# Fitting a helical minibinder to a CheX-like domain

A surface that mixes nonpolar and charged groups asks two things of a partner: it must cover the oily side chains, and it must leave the nearby charges either paired or in water. This site, on a chemotaxis phosphatase CheX-like domain-containing protein from an Acidobacteriota bacterium, posed that problem, with methionine and phenylalanine lying beside an acidic stretch of helix.

Target sequence: MRFTHEDLFEILETIWSTQLGFELDDNEQSDAVTKEAEESLMTGTVQISGGFAGAVHLICGRSVVRAAAARMFSVPEVELTDEDLRDALGELTNMVGGNVKTLLPGSEFISLPTVIEGSNYGIARLDSDIVAETQGFYEGRPLRAVLLADHR

Starting minibinder, 73 residues: SDAVKQAMKALFRLLQSLVDQEEAGADEIKEGILQFMKDYGLTAEEFLEILDAIGEDNHVSRIARKMIEHRAR

Structure prediction before any mutation:
Amino acid sequence: MRFTHEDLFEILETIWSTQLGFELDDNEQSDAVTKEAEESLMTGTVQISGGFAGAVHLICGRSVVRAAAARMFSVPEVELTDEDLRDALGELTNMVGGNVKTLLPGSEFISLPTVIEGSNYGIARLDSDIVAETQGFYEGRPLRAVLLADHR
Amino acid sequence: SDAVKQAMKALFRLLQSLVDQEEAGADEIKEGILQFMKDYGLTAEEFLEILDAIGEDNHVSRIARKMIEHRAR
């Protein structure tokens, strides 16, 4: 099995383009870009099990999630609730996880998504190995995806 | 009623069609759902009742529900 960082980016890019109608950039834009204010993170996580055991984390700033939710639900950003943000990140995490699962031979099951404020990646990392990680940019703002394999 | 049952069958087929389309995203879901509601003369509340009666739980139905719930406000 050779799941790569590029495979993970292609999954993200495909989901953003097909589901939201927006292209993810793989690099920060070279043009002058207003520095983004520091913002809180949200993380979606799904577990994968079977012949592969591990997790996918999708780590996004709240502004990235809000923009995605507005596109996904066809709702102005100002009308979105925190529940809408959690639902949107959950759907995106499901899609990322499902696509990752299809590329992992022997994987049998994917969990429902868990969405939290902040990130549990540092704690999850204590018992896992990084199989792949990538960063993309949505309207100049970063988001990350990480595929972890559980220690056996 | 017969009309409600026909609407339910039509919605079920629409949802499955959208689920089966790999490139069907938020815009395709929005246009399909709004056209369906127009074709059957449904309010947002009536659409949500029909959607609940079908009981489908997939990404299309979840997105459609959130989208129409906002319109029902």
């Amino acid at each position: 099995m050779r799941f790569t960082h590029e495979d993970l980016f292609e999954i993200l890019e495909t989901i953003w383009s097909t589901q939201l109608g927006f292209e993810l950039d793989d690099n920060e834009q070279s043009d002058a870009v207003t520095k983004e204010a520091e913002e809180s993170l949200m993380t979606g996580t799904v577990q994968i099990s079977g012949g592969f055991a591990g997790a996918v984390h999708l780590i996004c700033g709240r502004s990235v999630v809000r923009a995605a939710a507005a596109r996904m639900f066809s709702v102005p950003e100002v009308e979105l609730t925190d529940e809408d943000l959690r639902d949107a990140l959950g759907e995106l995490t499901n899609m990322v996880g499902g696509n990752v699962k299809t590329l992992l031979p022997g994987s049998e099951f994917i969990s429902l998504p868990t969405v939290i404020e902040g990130s549990n990646y540092g704690i999850a990392r204590l018992d896992s190995d990084i199989v792949a990680e990538t960063q993309g940019f949505y309207e100049g703002r970063p988001l990350r995806a990480v595929l972890l394999a559980d220690h056996r | 009623s017969d009309a409600v049952k026909q609407a339910m069958k039509a919605l079920f087929r629409l949802l499955q069609s959208l689920v089966d389309q790999e490139e069907a995203g938020a815009d395709e879901i929005k246009e399909g759902i709004l056209q369906f509601m127009k074709d059957y003369g449904l309010t947002a509340e009536e659409f949500l009742e029909i959607l609940d009666a079908i009981g489908e739980d997939n990404h299309v139905s979840r997105i459609a529900r959130k989208m129409i719930e906002h319109r029902a406000r």

At the start, binder helix 4 laid I63 and M67 across target M72, F73 and S74. Its R62 and K66 formed salt bridges with the target's acids, and its H70 hydrogen-bonded to target D84. From binder helix 2, A26 and K30 reached target Q19 and S74, respectively.

All structures and effects on binding were computed by a predictive model, not measured. Each mutant was built on the best design so far, the baseline, and compared with it.

## R62H

The R62H mutant came out far behind the baseline in the prediction. On binder helix 4, arginine had rested against target E91 and formed a salt bridge with it. With histidine, the binder could not be placed reliably. Being shorter and mostly neutral, histidine was probably a poor partner for that carboxylate.

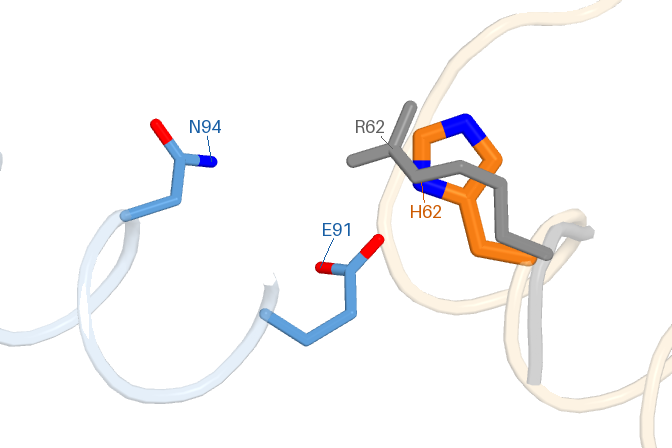
Binder R62H near target E91 and N94, with the old side chain in gray, the new one in orange and target residues in blue. In every panel, a dashed line is a polar contact in that particular model; only those that persist from model to model count as bonds in the text.

## E22Q and H59Y

Together, E22Q and H59Y outperformed the baseline in silico by a wide margin, and both were carried forward. On binder helix 4, histidine had only grazed target Q19, E91 and M95, whereas tyrosine settled against E91 and M95. Its larger ring plausibly covered the methionine better. Binder loop residue 22 lost its charge and exchanged a faint contact with target Q19 for equally faint ones with T14, T18 and N99. Some contacts lapsed, including the hydrogen bond from binder K30 to target S74. This mutant alone could not apportion the gain between the edits.

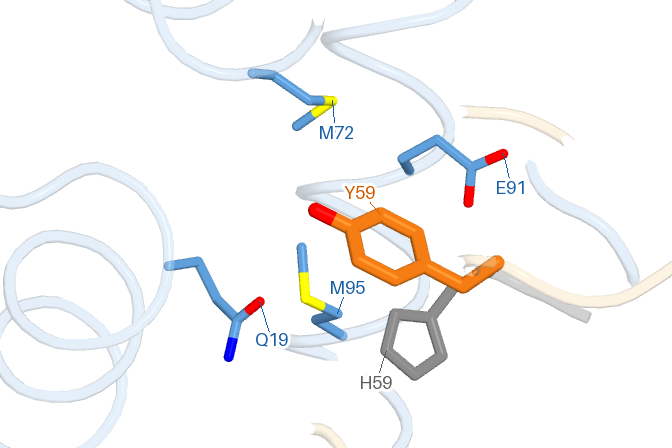
Binder H59Y with target Q19, M72, E91 and M95.

## K30Y

K30Y, on binder helix 2, fell far behind the new baseline in the prediction. Lysine had lain against target S74, but tyrosine found no lasting partner, and binder M67 moved from target S74 to F73. A rigid ring may have suited this small polar residue less well than a flexible chain.

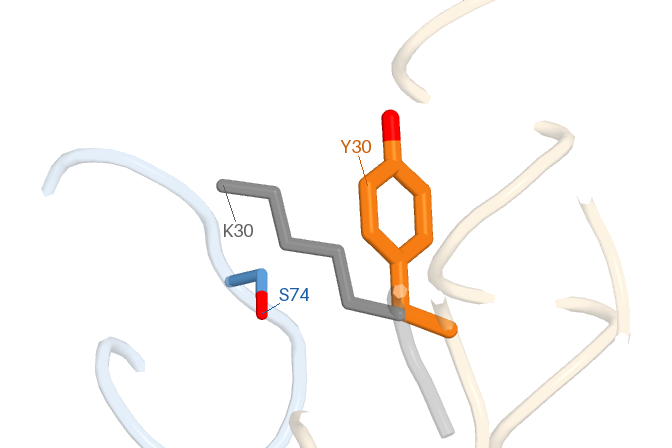
Binder K30Y beside target S74.

## A24R

With A24R, the binder underperformed heavily in silico. Alanine, in the loop before binder helix 2, had hydrogen-bonded through its backbone to target Q19. The mutant yielded no trustworthy arrangement of the complex, suggesting that the loop accommodated a long, charged side chain poorly.

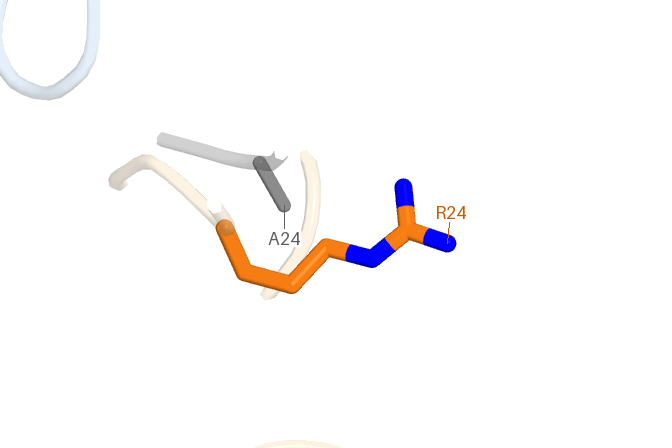
Binder A24R, with no target residue close enough to be drawn.

## K30Y and M67L

Combining K30Y with M67L left the design far behind in the prediction. Both original binder residues had leaned on target S74, and without them the binder's placement became uncertain. Since K30Y had been costly alone, leucine's share could not be judged, though it offered no rescue.

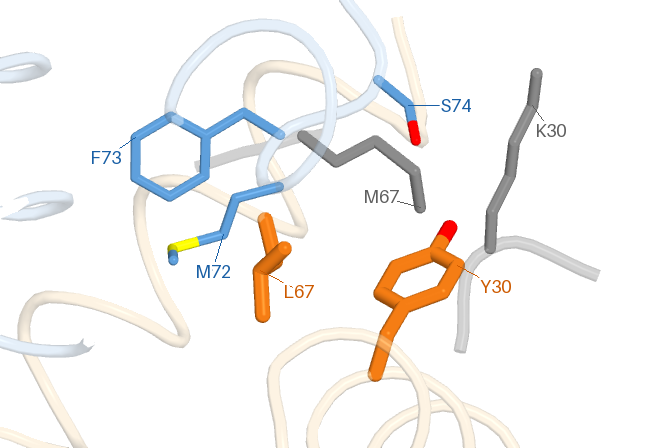
Binder M67L and K30Y with target M72, F73 and S74.

## A26I

A26I underperformed the baseline in silico by a large margin. On binder helix 2, alanine had touched target M72 while sharing a backbone-to-backbone hydrogen bond with target Q19. No dependable complex emerged with isoleucine. Such a close approach of main chains probably left little room for a branched side chain.

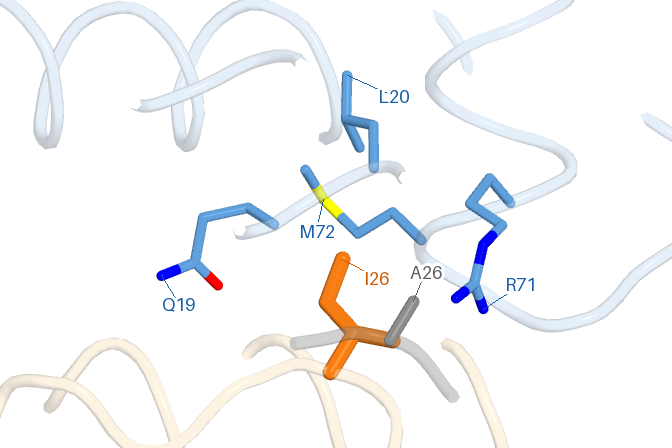
Binder A26I among target Q19, L20, R71 and M72.

## Y59Q

The prediction put Y59Q behind the baseline. Glutamine kept the binder tyrosine's contacts with target E91 and M95 and added hydrogen bonds to E91, including its backbone. Binder K30 also regained its hydrogen bond to target S74. The aromatic surface was apparently worth more than these polar links, perhaps because exposed hydrogen bonds must compete with water.

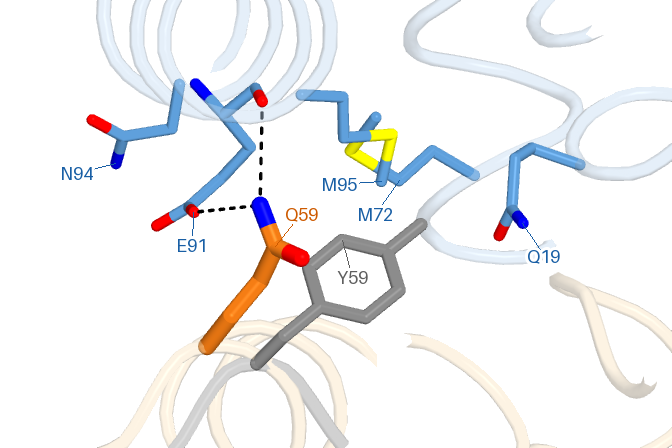
Binder Y59Q with target Q19, M72, E91, N94 and M95.

## G25K and R73Y

A mutant carrying G25K and R73Y came out far behind in the prediction. Binder G25 had skimmed target T18 and Q19 from the loop, while the terminal R73 had held no stable contact. The mutant could not be positioned with confidence. Losing glycine's backbone freedom may have disturbed the loop, but the two edits' effects were not separable.

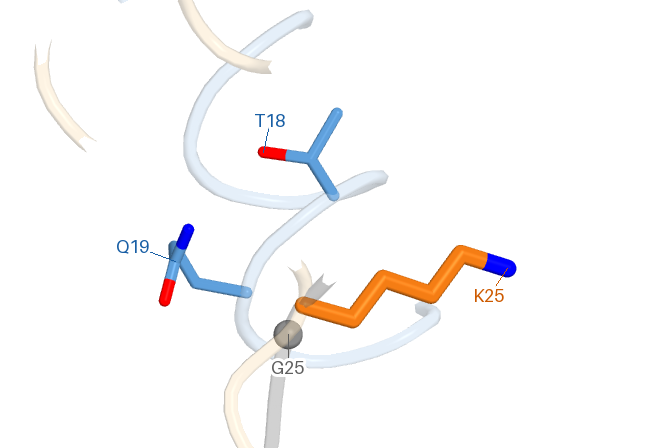
Binder G25K near target T18 and Q19.

## I63M

In silico, I63M greatly underperformed the baseline. From binder helix 4, isoleucine had covered both target M72 and F73; methionine retained only M72. Nonpolar character alone thus seemed insufficient, and a compact, branched side chain probably matched this patch better than a long, flexible one.

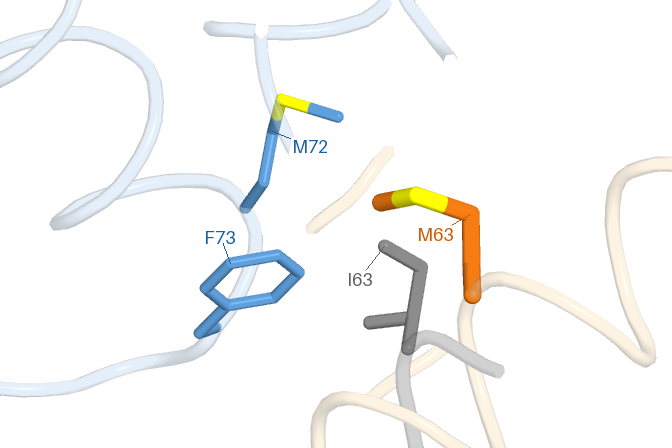
Binder I63M with target M72 and F73.

## L14D

L14D came out ahead in the prediction and joined the baseline. Neither leucine nor aspartate at this position on binder helix 1 made a persistent contact with the target, so the contacts did not explain the gain.

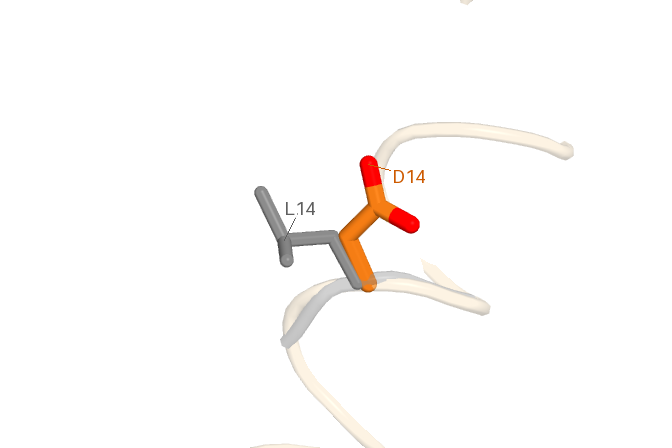
Binder L14D, with no target residue within drawing range.

## A24L

The loop edit A24L landed far behind the updated baseline in the prediction. Leucine preserved the backbone hydrogen bond to target Q19, and binder Q22 and K30 gained contacts. On helix 4, however, binder K66 lost its salt bridge with target D87, and binder M67 left target S74. Added bulk in the loop may have altered how the binder sat, at the expense of helix 4.

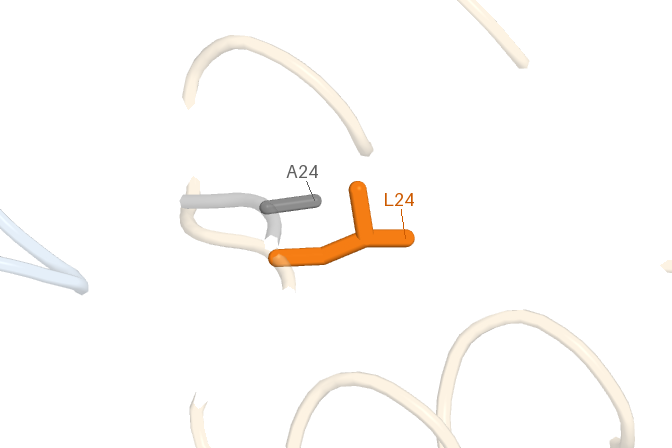
Binder A24L, with no target residue near enough to appear.

## A24P

A24P also underperformed severely in silico. Binder residue 24 lost its backbone hydrogen bond to target Q19, as did nearby binder A26. Proline lacks an amide hydrogen and restricts the main chain, either of which could have undone this arrangement. Alanine had now fared better than three chemically distinct replacements.

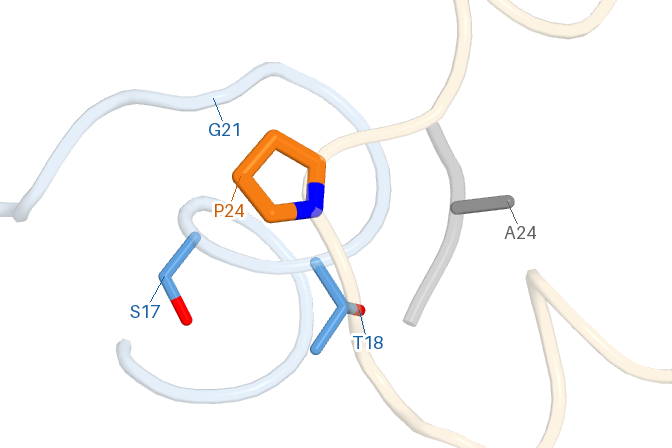
Binder A24P near target S17, T18 and G21, with the old binder laid onto the new pose.

## R73N

At the binder's C-terminus, R73N came out behind in the prediction. In this baseline, arginine had brushed target E79, whereas asparagine made no regular contact. A loose attraction between opposite charges may have been lost, although so faint a contact was thin evidence.

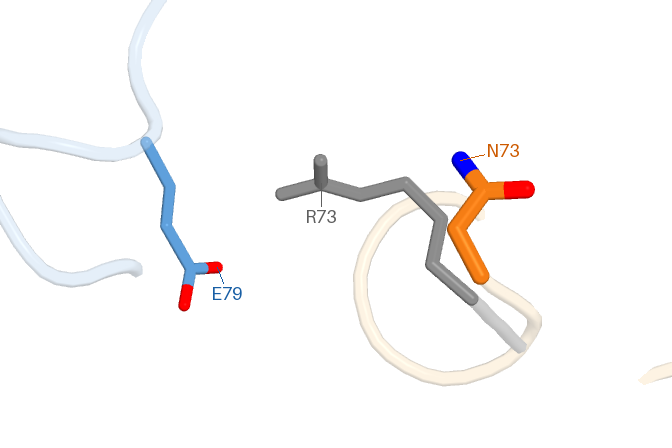
Binder R73N near target E79.

## D27L and Y59R

Paired, D27L and Y59R underperformed by a wide margin in silico. On binder helix 2, aspartate's salt bridge with target R71 gave way to a backbone hydrogen bond from leucine to target Q19. Binder Y59 had covered target M72, E91 and M95; arginine instead paired with E91 and lay against target D87 and P113, and the whole binder shifted. Losing either the original charge pair or the cover over the methionines could have been responsible.

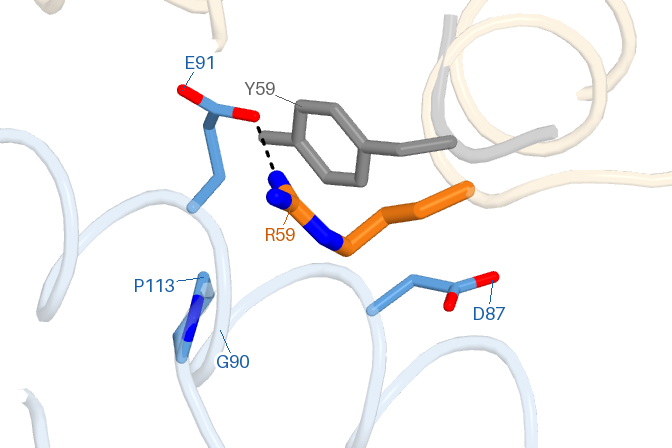
Binder Y59R with target D87, G90, E91 and P113, with the old binder superimposed on the new pose.

## R71A

R71A, near the end of binder helix 4, finished behind the baseline in the prediction. Neither side chain engaged the target consistently, which left the loss without an explanation at the interface.

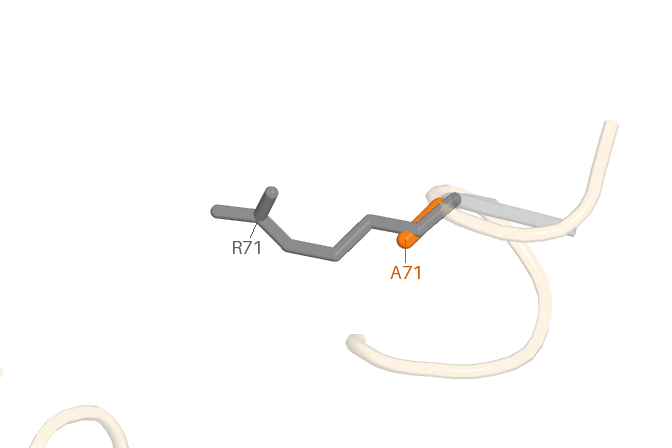
Binder R71A, with no target residue close enough to show.

## I63V

The I63V mutant outperformed the baseline in silico and replaced it. Valine, one carbon smaller than isoleucine, kept the binder's contacts with both target M72 and F73. Because the partners were unchanged, the reason could only be inferred: the smaller branched group may have fitted more easily, consistent with the poor showing of the longer methionine.

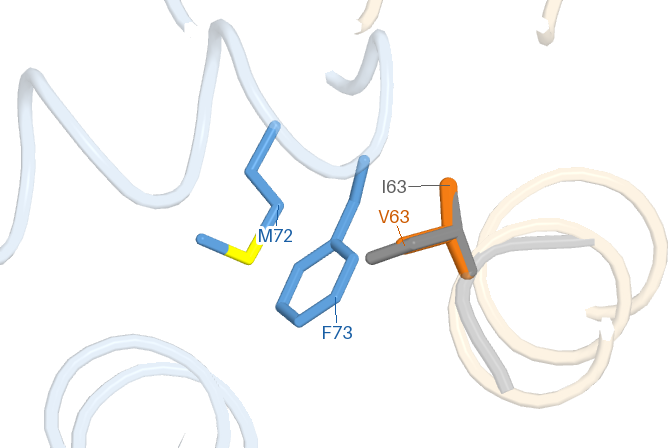
Binder I63V with target M72 and F73.

## G25A

G25A put the design behind the new baseline in the prediction. Like glycine, alanine made only glancing contact with target T18 and Q19, but its neighbors suffered. Binder A24 lost its hydrogen bond to target Q19 and binder A26 left target M72; farther away, binder H70 parted from target E79. Even a methyl group seemed enough to disturb the loop.

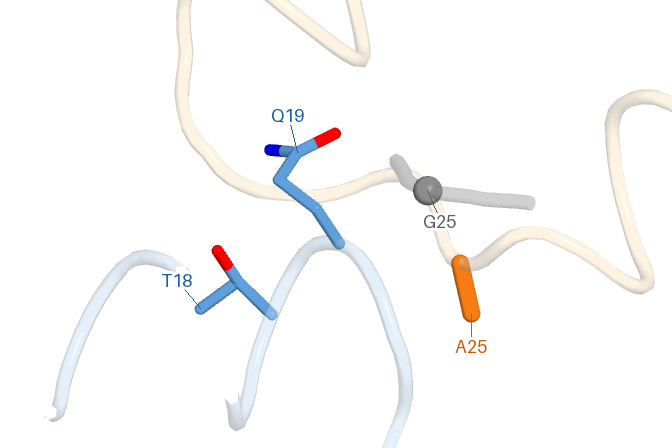
Binder G25A beside target T18 and Q19.

## M67L and R73K

With M67L and R73K, the binder strongly underperformed in silico. Methionine had rested on target S74, whereas leucine scarcely reached F73 and S74; lysine kept arginine's marginal contact with target E79. Binder Q22 and H70 gained hydrogen bonds, but binder V63 lost target M72 and binder K66 lost its salt bridge with target D87. The contacts pointed toward M67L as the likelier cause, although that edit was never tested alone.

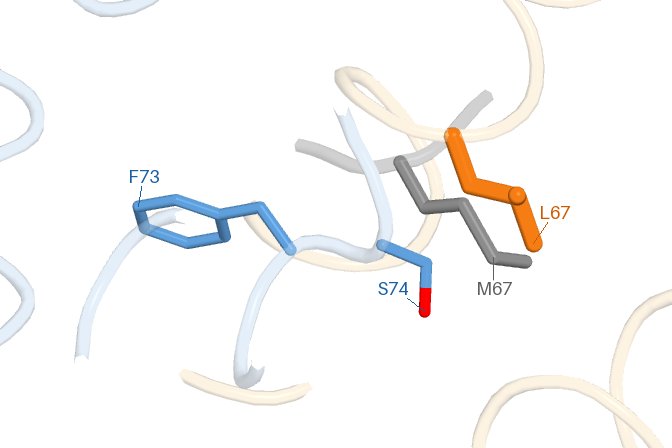
Binder M67L with target F73 and S74.

## The design with L14D, E22Q, H59Y and I63V

The best design overall carried these four edits. It came out far ahead of the starting binder in the prediction, and its interface was modelled with confidence.

Final sequence: SDAVKQAMKALFRDLQSLVDQQEAGADEIKEGILQFMKDYGLTAEEFLEILDAIGEDNYVSRVARKMIEHRAR

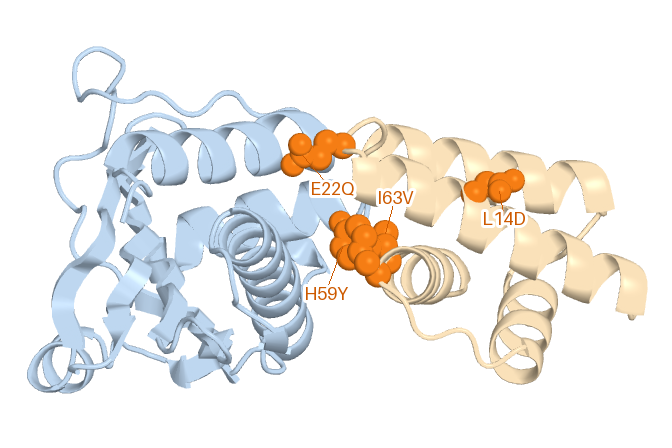
The whole final complex, with the target in pale blue, the binder in pale orange and side chains that differ from the start as orange spheres.

## What the predictions favored

Binder helix 4 carried most of the modelled interface. The predictions favored a small branched residue, valine, at binder position 63 over target M72 and F73, and an aromatic tyrosine at position 59 against target M72, E91 and M95. Basic side chains met the adjoining acids, with binder R62 pairing with target E91 and binder K66 with target D84 and D87. Binder H70 added a hydrogen bond to target D84, though neither K66 nor H70 was varied. The binder's flexible K30 and M67 both lay against target S74.

A second anchor relied on the main chain. The predictions favored keeping binder A24, G25 and A26 small, apparently preserving the backbone hydrogen bonds to target Q19. Nearby, binder Q22 hydrogen-bonded to target N99. Outside the main contacts, binder D14, R71 and R73 were preferred for less certain reasons.

For predicted binding, the changes to avoid were bulk or proline at binder positions 24 to 26, an aromatic ring at 30, loss of the positive charge at 62 and a long unbranched chain at 63. Extra hydrogen bonds did not make up for losing the ring at binder position 59 or the salt bridge to target D87.